The target was a DUF5611 family protein from Methanomicrobiales: MEEFEVKRGSTKDLASRIPIELSRHFGCEPEPAGGGFAIAYGAIRRLIATPGPEGKTLRVEIETDPSVDDDAVILDTIRKRNAFLEGATGFSSKERVKRSKKKAGA

The starting binder was a nanobody: QVQLQESGGGLVQPGGSLRLSCAASGSILSRFNVGWYRQAPGKQRELVAAIILGTYIRYADSVKGRFTISRDNAKNTVYLQMNSLKPEDTAVYYCTAANWGEGVYYWGQGTQVTVSS

Predicted complex (target, then binder):
């Protein structure tokens, strides 16, 4: 399970935005799961996204499908996951990387 | 601070083995495609091995069957086991954190591997 920092200003309504961002970026209907929402897509057998306390973090748990062997499918899955993370957290991949540096140092 | 720190390089005879280690923060190993690049003298950096989405392993053709990438999430460490080493494996080896299709976001400082009689 990974925990991603949510940008100030994007913490409001995170719980309601999670299914919207999942549907928008993966193009499939998310299911309620454990206080959040889940999808399956491409190389992801199951992704569960849950808001952390006060919407300050996004909690993501991913189970991959090891039977997938098509690099195009894997790459497409990565792109959609990153787009979802940006939509939900308010941080781009580069910004999440930069903030990961600060988090590791704290 | 997020850091990638390599260790385990050195001088080895042809046919020998080395195990490289890369220490990283706990979150980097699960967020990124972690892997190894190398740069031989006079050549560009090239992918050696990567773990993609924590599941899919990819190797350069030149190292398949000889090198094995693995990780230990409890120790926040990625390993590169290098067997049957050849002089052409001589290079600086870099631990990397990347998103496949977006390039490398973090490079370690590198560890020298020299395969020579």

The site combined target strands around Glu2 and Thr64 with helices bearing Ile74, Ile78 and Val97. Of the nanobody's three binding loops, CDR1 reached target Glu2, Phe4 and Val97, CDR2 lay between Thr64 and Ile78, and CDR3 rested on the helices. Residues are numbered sequentially along each chain, not by an antibody convention. All structures were modeled, and all binding outcomes were predicted from them rather than measured.

## Mutant 1: positions 27, 55 and 105

This mutant carried Ser27Thr, Thr55Ile and Tyr105Trp; predicted target binding diminished. Thr55 had hydrogen-bonded to target Thr64, which an isoleucine side chain cannot do, and Tyr105 had rested on target Val97. With no reliable model of the complex, the responsible swap was unclear, and the starting design remained the current lead.

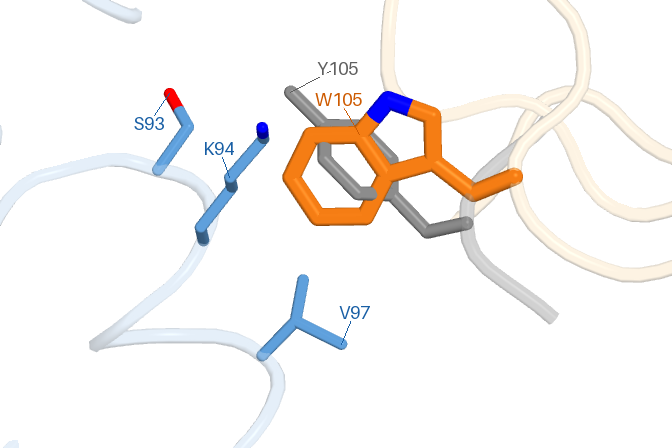
Tyr105Trp beside target Ser93, Lys94 and Val97, with the old side chain gray, the new one orange and target residues blue. Throughout, dashed lines are the polar contacts of just the one model drawn; the text counts only contacts that most of the models share.

## Mutant 2: positions 31 and 105

With Arg31Leu and Tyr105Phe, binding was expected to be comparable. Leu31 still lay against target Glu2 and Phe4, but lost arginine's salt bridge to Glu2 and hydrogen bonds to Ser100 and the Glu3 backbone. Phe105 kept target Val97 and added Ser93 and Lys94. Extra packing may have offset the polar losses, but neither swap was kept.

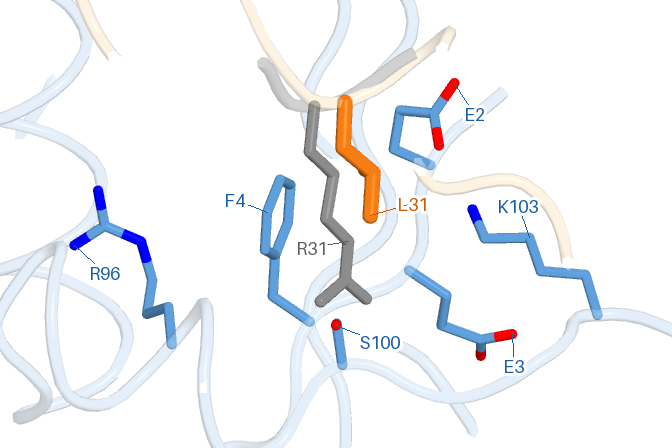
Arg31Leu beside target Glu2, Glu3, Phe4 and Ser100.

## Mutant 3: position 33

The Asn33Glu variant showed better predicted binding and became the current lead. Asn33 had only grazed target Ile78, and Glu33 made similarly faint contact with target Arg81. Opposite charges attract even without close packing, so placing a carboxylate near that arginine plausibly explained the gain.

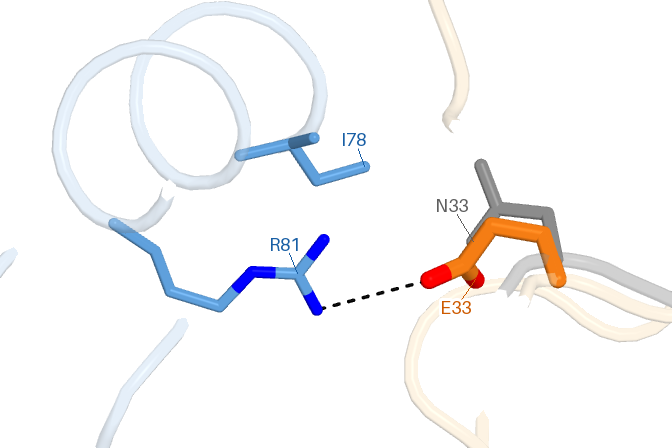
Asn33Glu beside target Ile78 and Arg81.

## Mutant 4: positions 32 and 102

Relative to the current lead, Phe32Met with Glu102Asp greatly weakened the predicted association. Phe32 had covered target Val97, and Glu102 had hydrogen-bonded to target Ser93. The mutant could not be placed reliably, and the old contacts did not explain why two conservative swaps cost so much.

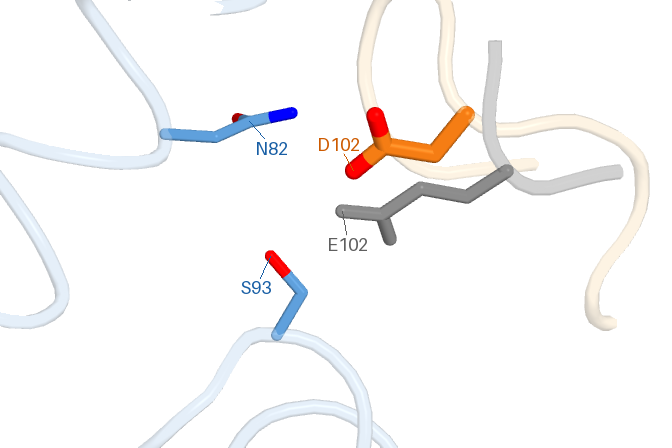
Glu102Asp, laid onto the earlier pose, with target Asn82 and Ser93.

## Mutant 5: positions 31 and 99

This mutant combined Arg31Ile and Asn99Val; predicted binding fell sharply, and no dependable pose emerged. Asn99 had only brushed the target, whereas Arg31 had engaged target Glu2, Glu3, Phe4 and Ser100. Since leucine had been tolerated at 31, lost charge alone seemed an insufficient explanation. Isoleucine's branching near the backbone may have mattered.

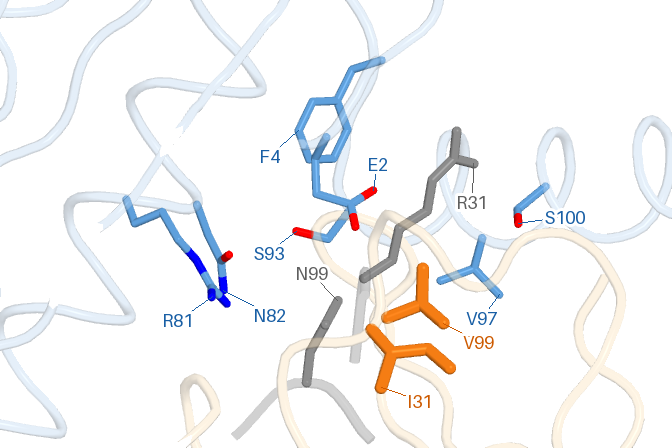
Arg31Ile and Asn99Val, laid onto the earlier pose, with target Glu2, Phe4, Asn82 and Ser93.

## Mutant 6: positions 33 and 56

With Glu33Leu and Tyr56Phe, binding was expected to be much poorer. Leucine removed the favorable acid near target Arg81. Phenylalanine removed the hydroxyl of Tyr56, which had hydrogen-bonded to the target backbone at Ala43 and Asp65. Either loss could have contributed, as the new geometry was uncertain.

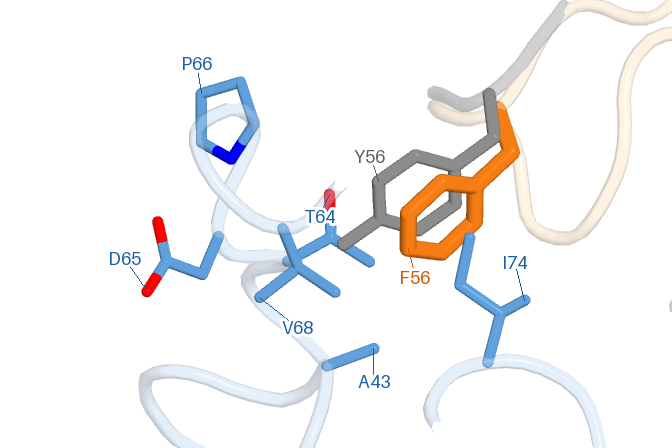
Tyr56Phe, laid onto the earlier pose, with target Ala43, Asp65, Val68 and Ile74.

## Mutant 7: positions 30, 31 and 55

The Ser30Lys, Arg31Lys and Thr55Ser variant showed far poorer predicted binding, with no settled pose. Ser30 and Arg31 had both bonded to target Glu2, while Thr55 had met target Thr64 and Pro66. Two lysines offered more positive charge near Glu2, but perhaps could not reproduce the hydrogen-bond geometry. Serine also lacked threonine's methyl group for packing.

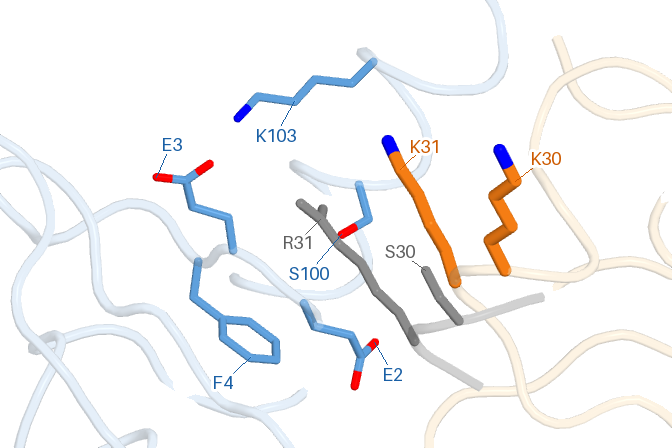
Arg31Lys and Ser30Lys beside target Glu2, Glu3, Phe4 and Ser100.

## Mutant 8: positions 28, 99 and 102

Relative to the current lead, Ile28Tyr, Asn99Val and Glu102Asp greatly strengthened the predicted association, and all three were carried forward. Ile28 had lacked a steady partner, but Tyr28 reached target Ala106. Val99 settled against target Ser93, and the shorter Asp102 hydrogen-bonded to and packed against both Asn82 and Ser93 of the target.

The binder also shifted. Its Arg31, Ile52 and Leu53 gained packing on target Ser100, Ile78 and Arg81, respectively, while Thr55 left target Pro66 and Tyr56 left target Ala43. Asn99Val and Glu102Asp had each appeared in a much poorer mutant, which suggested that their effects depended on the accompanying swaps.

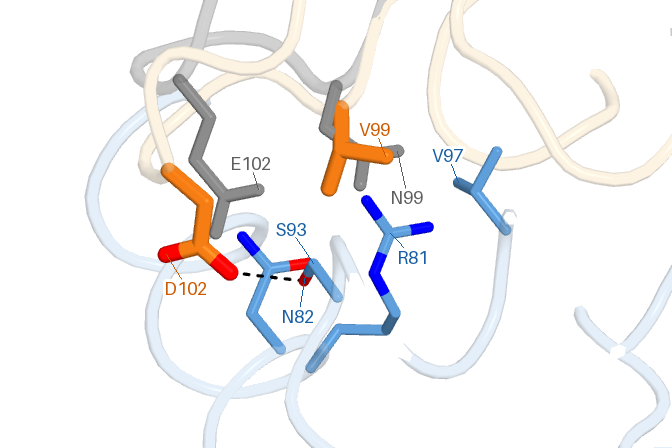
Glu102Asp and Asn99Val beside target Arg81, Asn82, Ser93 and Val97.

## Mutant 9: positions 27 and 56

This mutant carried Ser27Arg and Tyr56Asp; predicted binding dropped steeply, leaving no trustworthy pose. Ser27 had hydrogen-bonded to target Ser100, and Tyr56 had lain across target Thr64, Pro66 and Ile74. Aspartate replaced that ring with a charge that target Asp65 and Asp69 might repel, while arginine may have crowded position 27.

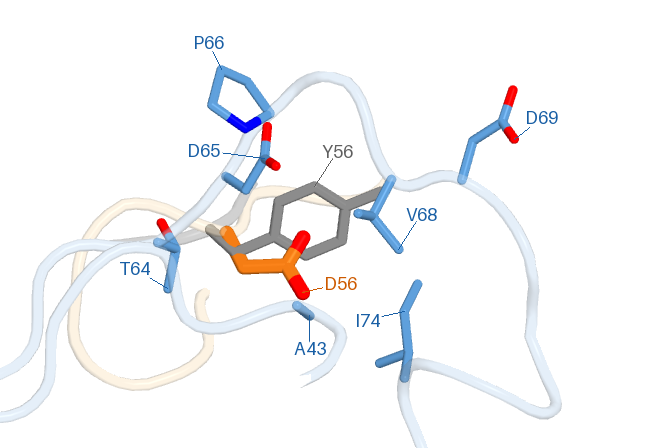
Tyr56Asp, laid onto the earlier pose, with target Thr64, Asp65, Pro66, Asp69 and Ile74.

## Mutant 10: positions 33, 101 and 102

With Glu33Trp, Gly101Trp and Asp102Asn, binding was expected to be far poorer. Glu33 had by now formed a salt bridge with target Arg81, which tryptophan could not replace. Gly101 had skimmed the target helix from Leu75 to Asn82, where a large ring might not fit, and Asn102 removed the charge beside target Asn82 and Ser93. The model was too uncertain to separate these effects.

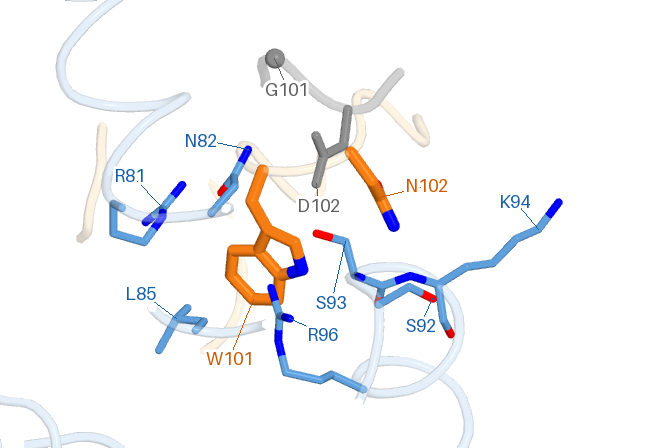
Gly101Trp and Asp102Asn, laid onto the earlier pose, with target Arg81, Asn82 and Ser93.

## Mutant 11: positions 28 and 32

The Tyr28Leu and Phe32Met variant showed better predicted binding and became the current lead. Leu28 exchanged target Ala106 for Ser100, Lys101 and Lys102, where the lysines' hydrocarbon stems could suit an aliphatic side chain. Met32 kept the contact with target Val97, and binder Ser27 gained packing on that valine and a hydrogen bond to its backbone. Neither swap was tested alone, and Phe32Met had fared very differently in mutant 4.

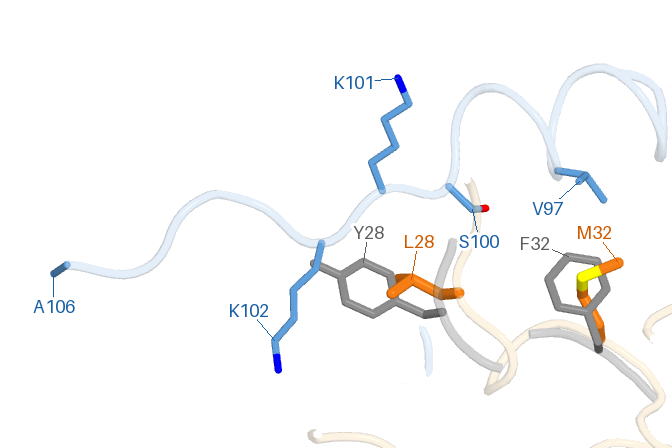
Tyr28Leu and Phe32Met beside target Val97, Ser100, Lys101, Lys102 and Ala106.

## Mutant 12: positions 33, 58 and 101

Relative to the current lead, Glu33Asp, Arg58Glu and Gly101Phe severely weakened the predicted association, and no clear pose remained. Two salt bridges were at stake: shortening Glu33 could have put target Arg81 out of reach, and reversing the charge of Arg58 could have repelled target Asp71. Phenylalanine also added bulk beside the target helix.

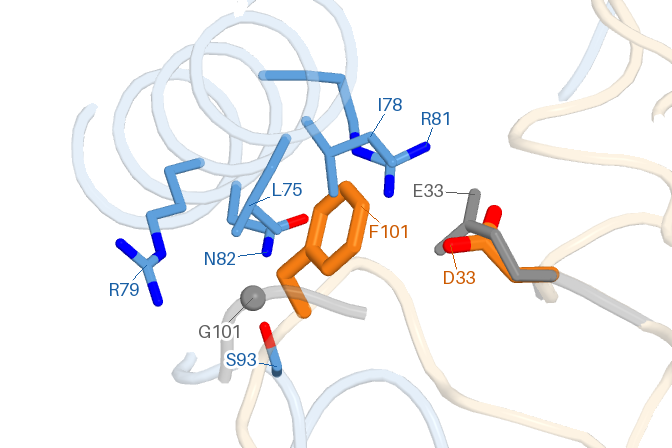
Gly101Phe and Glu33Asp, laid onto the earlier pose, with target Ile78, Arg79, Arg81 and Asn82.

## Mutant 13: positions 27, 31 and 99

This mutant combined Ser27Asn, Arg31His and Val99Gly; predicted binding diminished greatly. Asn27 lost serine's contacts with target Val97, and Gly99 lost target Ser93. In a shifted pose, His31 left target Glu2 and Phe4 for Ile62 and Arg81. Binder Leu29 took over the vacated patch, but apparently could not make up for the combined losses.

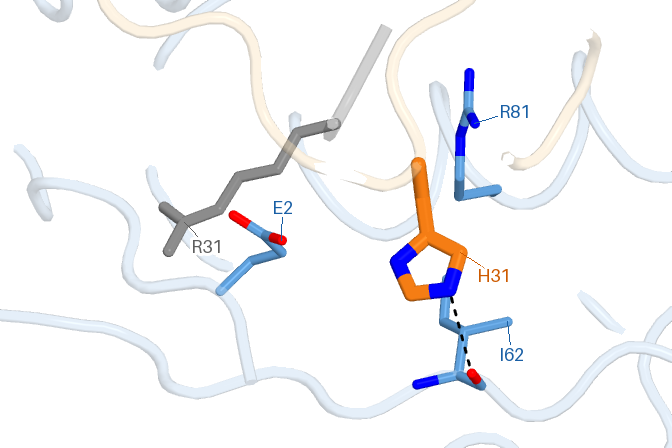
Arg31His, with the old binder laid onto the new pose, beside target Glu2, Ile62 and Arg81.

## Mutant 14: positions 52 and 56

With Ile52Leu and Tyr56Trp, binding was expected to be comparable. Leu52 packed against target Ile78, which isoleucine had only brushed. Trp56 kept tyrosine's hydrogen bonds and its packing on target Thr64 and Ile74, but no longer packed on Asp65, Pro66 or Val68. Another aromatic ring thus seemed acceptable, although the current lead stayed unchanged.

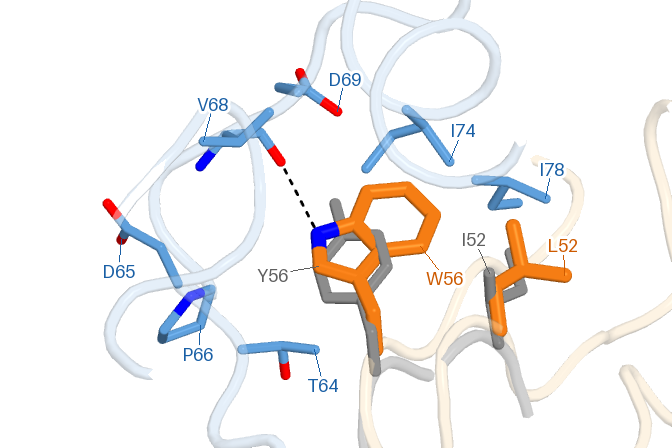
Tyr56Trp and Ile52Leu beside target Thr64, Val68, Ile74 and Ile78.

## Mutant 15: positions 27, 52 and 53

The Ser27Glu, Ile52Leu and Leu53Gln variant showed much poorer predicted binding and could not be positioned reliably. Ile52Leu had just been tolerated, making the other swaps likelier causes. Polar glutamine may have suited target Thr64, Ile78 and Arg81 less well than leucine had, and glutamate may not have fitted serine's place against the target backbone.

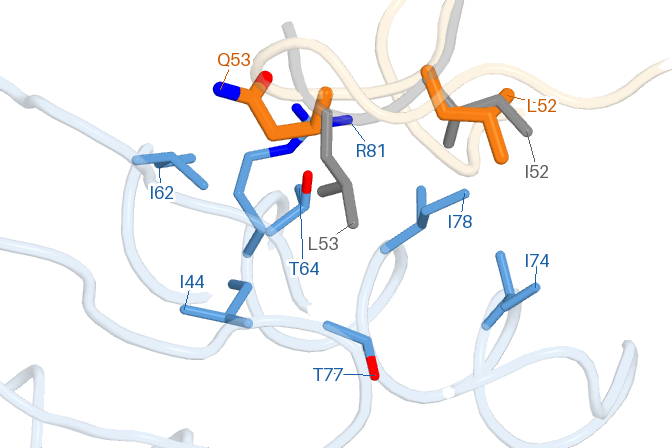
Leu53Gln and Ile52Leu, laid onto the earlier pose, with target Thr64, Ile74, Ile78 and Arg81.

## Mutant 16: position 53

Relative to the current lead, Leu53Trp greatly weakened the predicted association. Tryptophan kept target Thr64, Ile78 and Arg81 and added Ile44 and Thr77, and its CDR2 neighbors gained contacts too. In CDR1, however, Ser27 lost target Val97 and Leu28 lost target Lys101. Accommodating the large ring apparently disturbed another loop, so local gains were a poor guide to the whole interface.

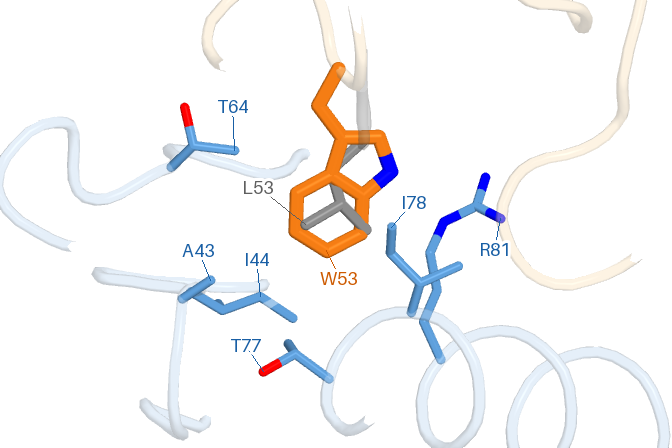
Leu53Trp beside target Ile44, Thr64, Thr77, Ile78 and Arg81.

## Mutant 17: positions 28 and 101

This mutant carried Leu28Ser and Gly101Ala; predicted binding fell sharply. Ser28 kept target Lys102 and bonded through its own backbone to target Ser100, but lost leucine's packing on Ser100 and Lys101. Ala101, like glycine, hardly touched the target. Lost packing was the visible change, although alanine might also have restricted the shape of CDR3.

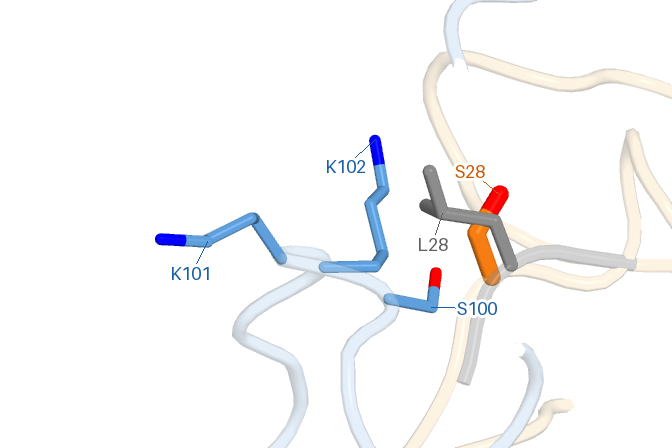
Leu28Ser beside target Ser100, Lys101 and Lys102.

## Mutant 18: positions 26, 56 and 58

With Gly26Lys, Tyr56Gln and Arg58Gly, binding was expected to be far poorer, and no convincing pose emerged. Gly26 had been peripheral, but Tyr56 had covered target Thr64, Asp65, Pro66, Val68 and Ile74, and Arg58 had paired with target Asp71. Removing both ring and salt bridge probably deprived CDR2 of much of its hold.

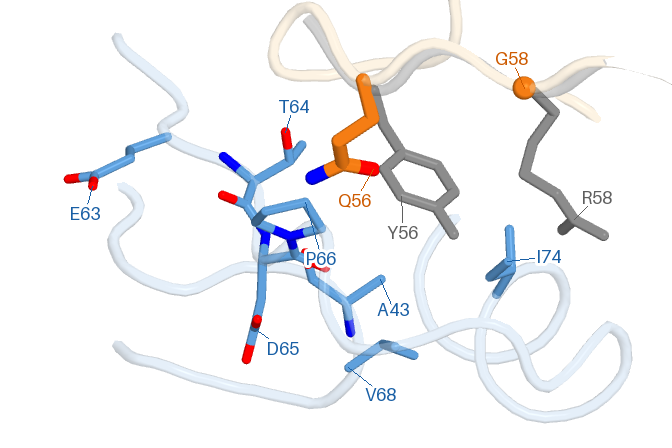
Tyr56Gln and Arg58Gly, laid onto the earlier pose, with target Thr64, Pro66, Val68 and Ile74.

## Mutant 19: position 56

The Tyr56Phe variant showed essentially unchanged predicted binding and was not adopted. Phe56 lost the hydrogen bonds to target Thr64 and Val68 but still packed against Thr64, Asp65, Pro66 and Ile74. The ring therefore seemed to matter more than the hydroxyl. This cast suspicion on Glu33Leu in mutant 6, although that mutant came from a lead with a different pose.

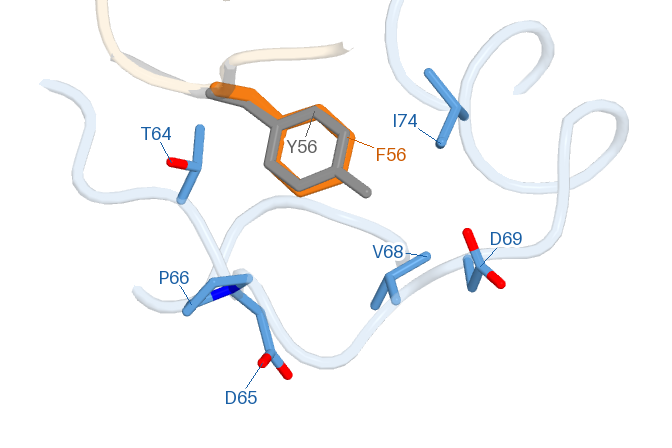
Tyr56Phe beside target Thr64, Asp65, Pro66, Val68 and Ile74.

## What the predictions favored

The best design overall was mutant 11, which differed from the start by Ile28Leu, Phe32Met, Asn33Glu, Asn99Val and Glu102Asp. Its interface was modeled with confidence, and its predicted binding was far better than the starting nanobody's.

Its sequence was: QVQLQESGGGLVQPGGSLRLSCAASGSLLSRMEVGWYRQAPGKQRELVAAIILGTYIRYADSVKGRFTISRDNAKNTVYLQMNSLKPEDTAVYYCTAAVWGDGVYYWGQGTQVTVSS

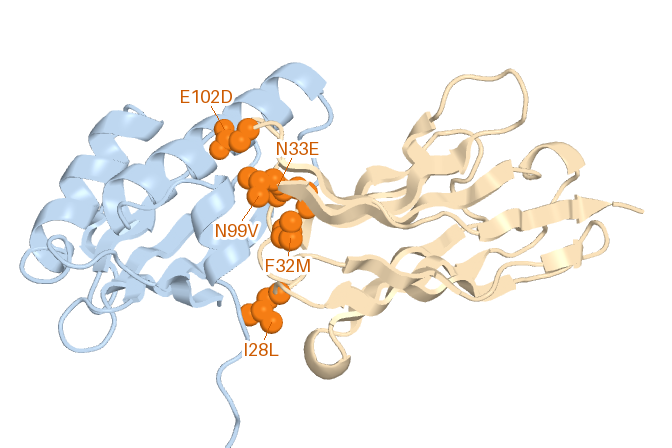
The whole final complex, with the target pale blue, the binder pale orange and side chains that differ from the start as orange spheres.

In CDR1, the predictions favored glutamate at 33 opposite target Arg81, the only gain traced to a single swap. Combined swaps pointed to a small hydrogen-bonding serine at 27, leucine at 28 against target Ser100 to Lys102, and a hydrophobic residue at 32 on target Val97. Ser30 and Arg31 held the target strand around Glu2, although leucine was tolerated at 31 in one pairing.

In CDR2, they favored a medium-sized hydrophobic residue at 53 against target Ile78, an aromatic ring at 56 over target Thr64 and Ile74, and arginine at 58 facing target Asp71. In CDR3, the preferred arrangement placed Val99 on target Ser93, the never-varied Trp100 on target Ile78, and Asp102 between target Asn82 and Ser93, with glycine retained at binder position 101.

The clearest change to avoid was tryptophan at 53. Larger residues at 27 or 101, nonaromatic residues at 56, and replacements of Glu33 or Arg58 also consistently accompanied poorer predicted binding, though always alongside other swaps. Overall, the models favored side chains that let all three loops sit against the target at once.